Target, an effector-associated domain EAD1-containing protein from Pseudomonadota (possibly a single domain of it): MPPQDPWAALESALIEVYPFGPRDQEIWSRAGGDLSRLEFHSTGQAAWHSALRKLKQGGGGRSITFAALLKTALEDFSNHPILAAIQAP

Starting binder, a nanobody (VHH): QVKLEESGGGLVQAGGSLRLSCAASGSTSNLRLMGWFRQAPGKEREFVADIRWKSEKTYYADSVKGRFTIYRDNYKNTVYLQMNSLKPEDTAVYYCNARDGTTGERYWGQGTQVTVSS

Modelled complex:
């Protein structure tokens, strides 16, 4: 079932599978992002919310996009049902 | 339930080499990602390297690129970390890490000590 809000679905799934935030498993950097462009947050949930807000505004690093982040997460968790159902806006 | 057992740690002089092994047992059929983190005293646990089962893609922390190589045994649920040109800064407890490819569930080993003397 495709999600109606792909940003909300991506955020929820990333918090679940990368609970330490965008630094977890080097996911942000691997997706083309730059961790130095992200604000510090004490929880992974807050860090992801902030990071995805920046990404939605075109920030977070030179090469990172919604599609790049989703593709990179699917390389790690190819059978995750929420990630697999998301379509890039 | 997944169990991870590390081996291969020890004491080595700077410039030397070690090979770490991590064997996964138990309910391993959905594991899709295995790798290594390390933790020095008083520091946060940091990513070292990982390998993906399906794509066989590898990723390395900048501090170990060119010196460490991760690979797996196709006939066993075992990953290896070949560590060359070791520096005192590599001294840490090295933890094997595995991830379920469907749920994202994370498993840790008990750790193996690597000590690099000058």
């Amino acid at each position: 079932m495709p999600p109606q809000d792909p940003w909300a679905a991506l955020e929820s799934a990333l918090i679940e599978v990368y609970p330490f935030g965008p630094r977890d498993q080097e996911i942000w950097s691997r997706a083309g992002g730059d961790l130095s462009r992200l604000e510090f947050h004490s929880t992974g949930q807050a860090a992801w919310h902030s990071a995805l807000r920046k990404l939605k505004q075109g920030g977070g690093g030179r090469s990172i996009t919604f599609a790049a982040l989703l593709k990179t997460a699917l390389e790690d968790f190819s059978n995750h049902p929420i990630l697999a159902a998301i379509q890039a806006p | 339930q997944v169990k991870l057992e590390e081996s291969g740690g020890g004491l080595v002089q700077a410039g030397g080499s070690l090979r770490l092994s991590c064997a996964a047992s138990g309910s391993t059929s959905n594991l899709r990602l295995m790798g290594w983190f390390r933790q020095a005293p008083g520091k946060e646990r940091e990513f070292v390297a990982d390998i993906r089962w399906k794509s066989e893609k590898t990723y390395y922390a900048d501090s170990v690129k060119g010196r460490f190589t991760i690979y797996r045994d196709n006939y066993k649920n075992t990953v290896y970390l070949q560590m060359n040109s070791l520096k005192p800064e590599d001294t840490a407890v090295y933890y094997c890490n595995a991830r379920d490819g469907t749920t994202g569930e994370r498993y840790w080993g008990q750790g193996t000590q690597v000590t690099v003397s000058s």

The site on the target is largely polar. It combines the loop residues D24, Q25 and E26, the helix residues V17, R30, E75 and D76, and the loop from F77 to H80. Residues are numbered sequentially along each chain, not by an antibody scheme. Nothing here is measured, and both the structures and the outcomes are computed predictions. Each variant makes one swap in the working design, meaning the best design so far.

## Variant 1: Y59D

In comparison to the working design, the binder carrying Y59D shows a large loss of predicted affinity. Y59, in CDR2, lies against target R30. Aspartate could in principle pair with that arginine, but the variant has no reliable pose, which suggests that a short acid cannot replace the broad ring.

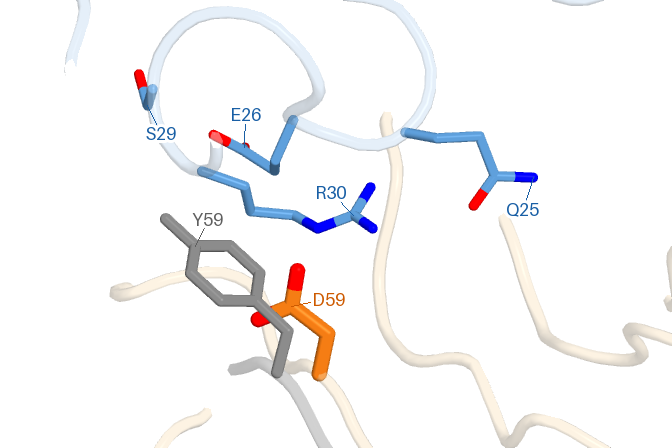
Y59D near target Q25, E26, S29 and R30, with the old side chain in gray, the new one in orange and target residues in blue. Only one of the repeated predictions is pictured each time, with dashes for its possible hydrogen bonds; a bond that most other predictions lack is treated as absent in the text.

## Variant 2: T103V

Benchmarked against the working design, the T103V variant ranks far lower for predicted binding. T103, in CDR3, only grazes target E16 and V17. Valine keeps its shape and drops the hydroxyl, yet the binder can no longer be placed with confidence. Such light contacts do not explain the loss.

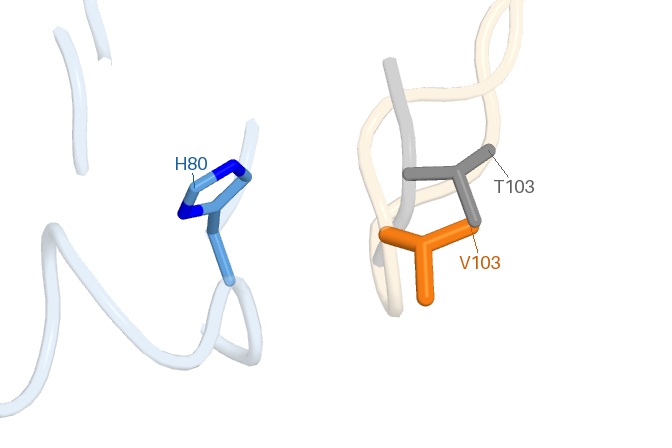
T103V, shown with target H80.

## Variant 3: T102K

For the T102K variant, binding is predicted to deteriorate sharply. T102, in CDR3, rests against target N79, and with lysine no convincing complex forms. A long, charged side chain may fit poorly where the compact threonine meets the target loop.

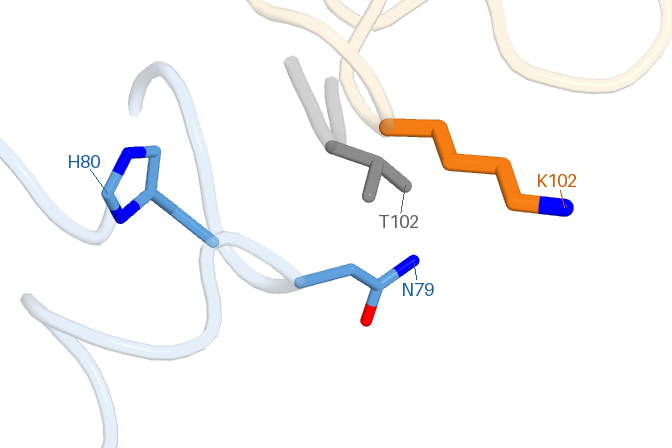
T102K laid onto the earlier design's pose, beside target N79 and H80.

## Variant 4: Y59K

With Y59K in place, the binder is predicted to underperform the working design by a wide margin. The swap removes the CDR2 ring that leans on target R30, and the pose becomes uncertain. Lysine could repel the arginine, but since aspartate also does badly, the missing tyrosine is the likelier shared cause.

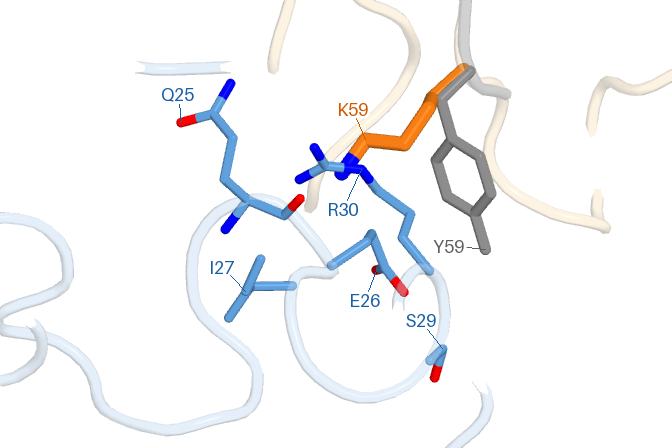
Y59K laid onto the earlier design's pose, with target Q25, E26, I27, S29 and R30.

## Variant 5: L33I

If L33I were made, binding would be expected to weaken. L33, in CDR1, sits against target Q25 and D76, whereas isoleucine meets D76 and F77. Binder W108 gains contact with target F20, but the hydrogen bonds from binder G101 to target N79 and from binder R106 to target Q25 disappear. Branching closer to the backbone seems to shift the fit at the expense of polar contacts.

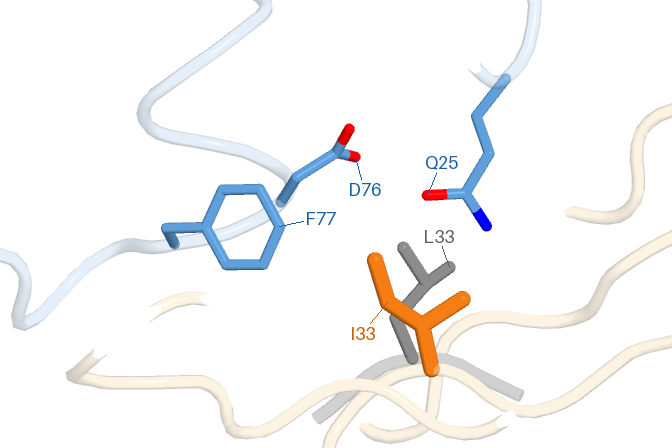
L33I among target Q25, D76 and F77.

## Variant 6: R99V

Compared with the working design, the binder carrying R99V shows a steep drop in computed affinity. R99, in CDR3, hydrogen-bonds to the target's V17 backbone and to Q25, and lies against target F77. Valine has neither the reach nor the side-chain donors for this, which probably explains why no dependable pose emerges.

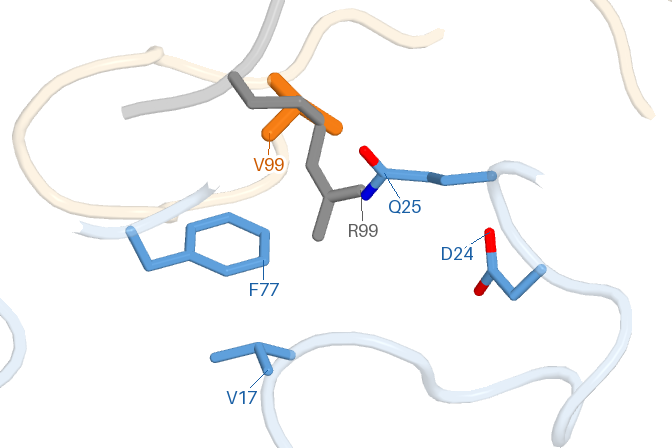
R99V with target V17, D24, Q25 and F77.

## Variant 7: Y59Q

Set against the working design, the Y59Q variant ranks much lower for modelled binding. Neutral glutamine replaces the CDR2 tyrosine that covers target R30, and the binder's placement is again unresolved. With an acid, a base and an amide all losing, the aromatic surface appears to matter more than charge.

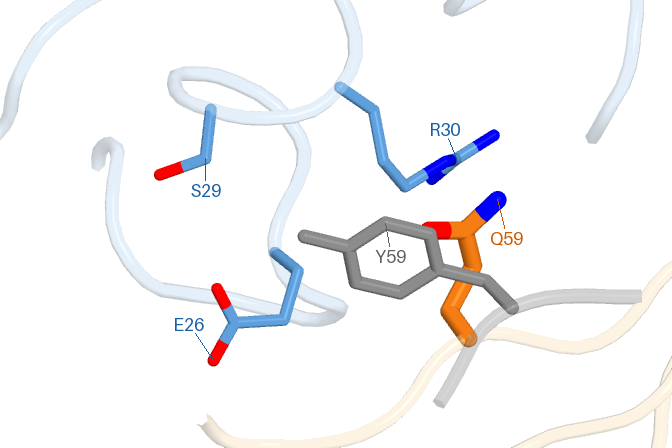
Y59Q beside target E26, S29 and R30.

## Variant 8: R52Y

For the R52Y variant, predicted binding deteriorates greatly. R52, in CDR2, forms a salt bridge with target D76 while sitting close to the like charge of target R30. Tyrosine would ease that repulsion but cannot form the bridge. No trustworthy pose results, so the bridge may be worth more than the repulsion costs.

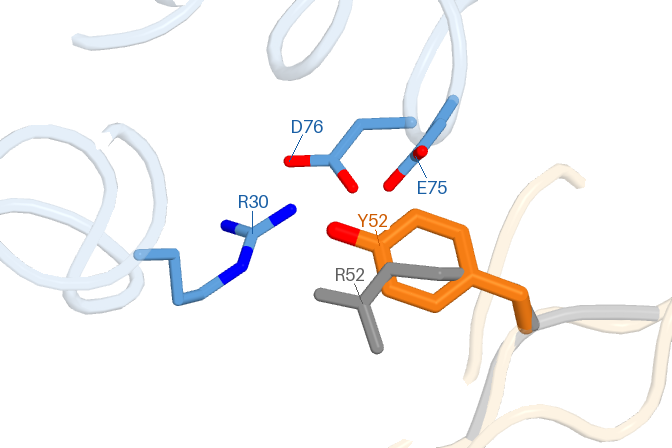
R52Y laid onto the earlier design's pose, near target R30, E75 and D76.

## Variant 9: L33N

With L33N in place, the binder falls far behind the working design in predicted binding. Asparagine is similar in size to the CDR1 leucine that contacts target Q25 and D76, but it is polar, and the complex is left ill-defined. Taken with L33I, this suggests that both nonpolar character and shape count here.

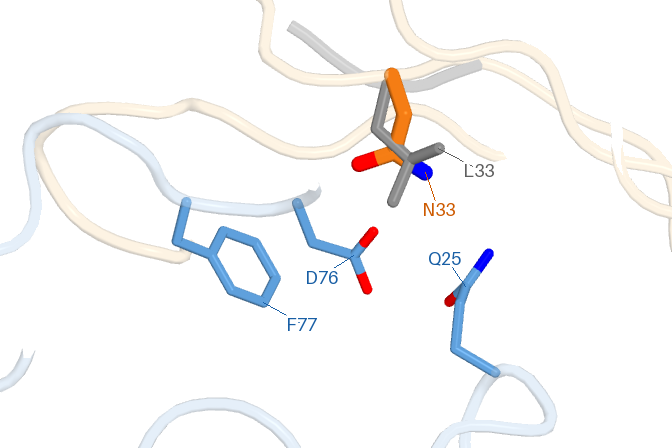
L33N laid onto the earlier design's pose, with target Q25, D76 and F77.

## Variant 10: T103A

If T103A were made, binding would be expected to suffer severely. Alanine trims a CDR3 side chain that merely brushes target E16 and V17, and no reliable pose remains. Valine and alanine both lack the hydroxyl, so it may help shape the loop, although the contacts do not show this.

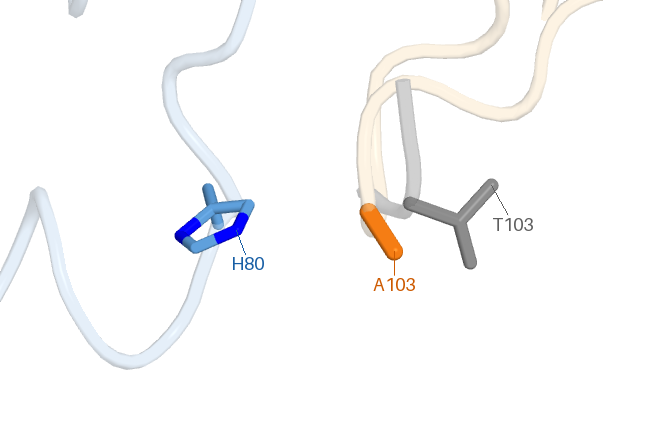
T103A, shown with target H80.

## Variant 11: R52K

In comparison to the working design, the binder carrying R52K shows a large loss of modelled affinity. Lysine keeps the positive charge with which this CDR2 position pairs with target D76, yet the binder finds no clear placement. Charge alone seems insufficient, and arginine's reach and flat guanidinium group may be needed.

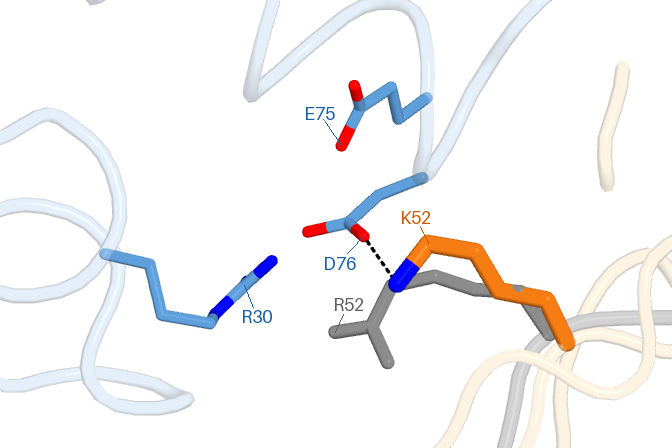
R52K near target R30, E75 and D76.

## Variant 12: G101A

Benchmarked against the working design, the G101A variant ranks higher for predicted binding. G101, in CDR3, hydrogen-bonds backbone to backbone with target N79. Alanine keeps that bond and also bonds to the backbone of target H80. Its methyl group restricts the main chain, which may hold CDR3 in a shape that matches the target loop. G101A is carried forward into the working design.

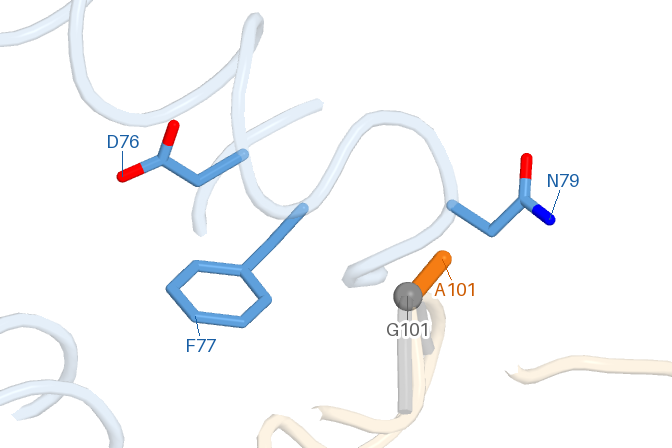
G101A beside target D76, F77 and N79.

## Variant 13: S29F

For the S29F variant, binding is predicted to fall far below that of the working design, which now includes G101A. Binder S29, in CDR1, has no lasting contact with the target, and with phenylalanine the pose is uncertain. The contacts offer no explanation, though a bulky ring might disturb the loop.

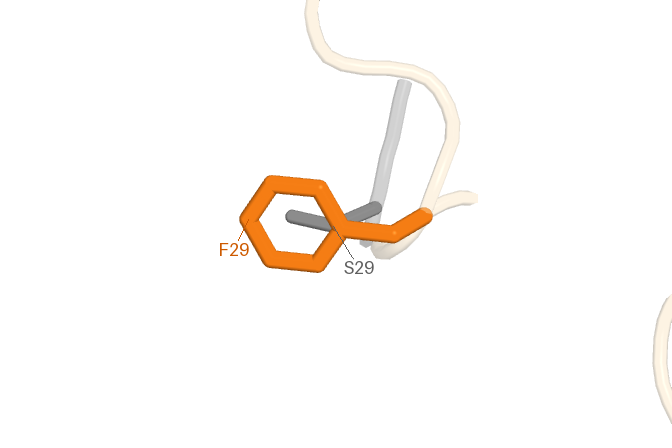
S29F laid onto the earlier design's pose, with no target residue close enough to draw.

## Variant 14: K57Y

With K57Y in place, the binder is predicted to underperform the working design badly. K57, in CDR2, forms a salt bridge with target E75, while tyrosine only skims target R30. Binder Y59 picks up contact with target E26, but that apparently does little to offset the lost charge pair.

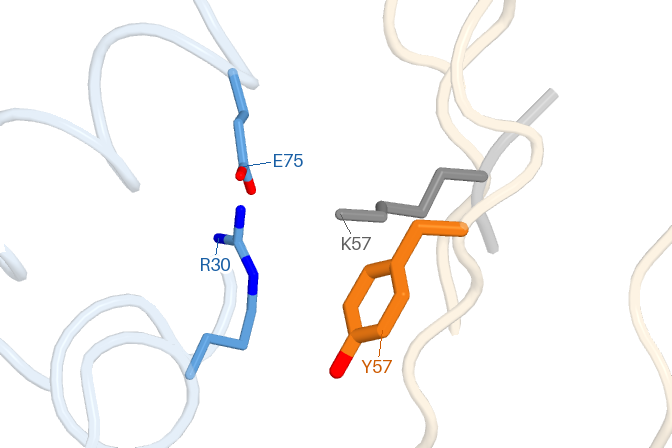
K57Y with target R30 and E75.

## Variant 15: R99S

If R99S were made, binding would be expected to weaken drastically. Serine can hydrogen-bond, but it is probably too short to span target V17, Q25 and F77 as the CDR3 arginine does. As with valine, no credible complex is found.

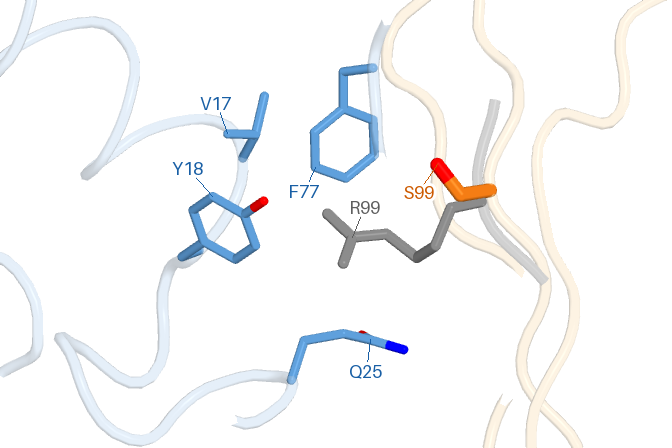
R99S laid onto the earlier design's pose, among target V17, Y18, Q25 and F77.

## Variant 16: R52E

Relative to the working design, the binder carrying R52E shows a heavy loss of predicted affinity. Glutamate at this CDR2 position might attract target R30, but it puts a like charge where the salt bridge to target D76 was, and the pose is unresolved. Tyrosine, lysine and glutamate together point to a specific need for arginine.

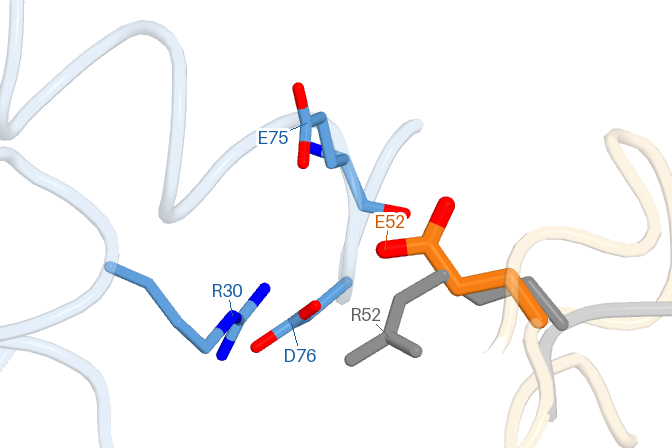
R52E laid onto the earlier design's pose, near target R30, E75 and D76.

## Variant 17: R32G

Set against the working design, the R32G variant ranks higher for computed binding. R32, in CDR1, makes no persistent target contact, and glycine only lightly touches target D76. The new hydrogen bonds appear elsewhere, from binder N30 to target N79 and from binder N97 to target Q25. Removing a large side chain, or freeing the backbone, may let the loops settle closer. R32G is carried forward.

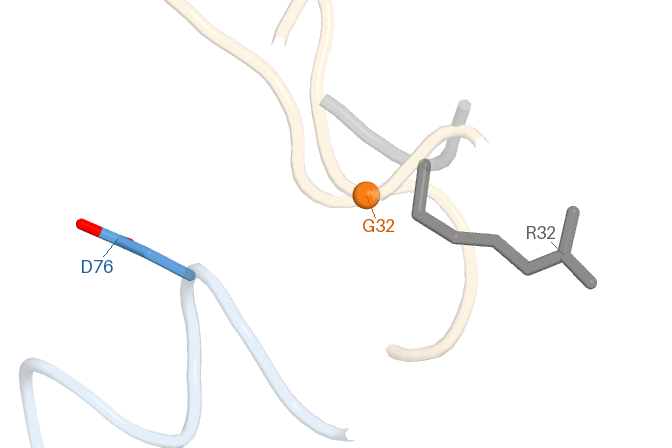
R32G beside target D76.

## The final design

The best design overall is G101A+R32G: QVKLEESGGGLVQAGGSLRLSCAASGSTSNLGLMGWFRQAPGKEREFVADIRWKSEKTYYADSVKGRFTIYRDNYKNTVYLQMNSLKPEDTAVYYCNARDATTGERYWGQGTQVTVSS

It ranks far above the starting nanobody for predicted binding, although its modelled interface is only moderately certain. The binder's framework also takes part, with F37 against target Q25, F47 against target E26, and E44 in a salt bridge with target R23.

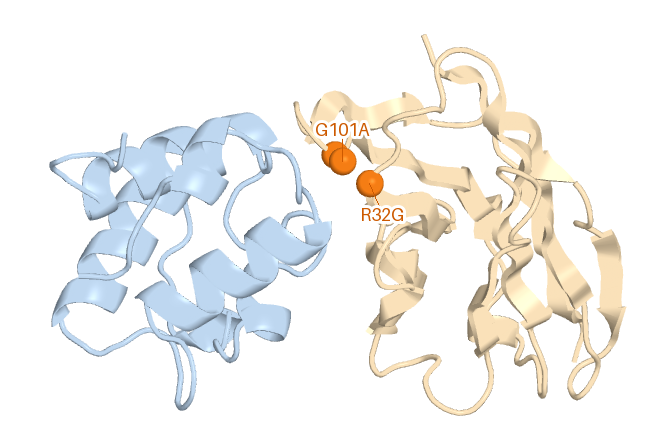
The final complex, with the target in pale blue, the binder in pale orange and the side chains changed by G101A+R32G as orange spheres.

## What this target wants

The predictions favor long, positive binder side chains facing the target's acids: R52 at D76, K57 at E75 and, though no swap tests it, R106 at D24. They also favor arginine at binder position 99, which links target V17, Q25 and F77. Target Q25 is a hub for hydrogen bonds, engaging binder D50, N97, R99 and R106.

For close packing, the preferred binder residues are tyrosine at 59 against target R30, leucine at 33 against target D76, and threonine at 102 against target N79. The predicted gains come from small residues that seem to adjust the loops: alanine at 101, whose backbone pairs with target N79 and H80, and glycine at 32.

The predictions argue against shortening binder R99, removing the ring of Y59 or giving up the salt bridges of R52 and K57. Even conservative swaps such as R52K, L33I and T103V cost predicted binding. Positions with little target contact are not necessarily free to change either, and binder S29 and T103 both fare better than the replacements tried.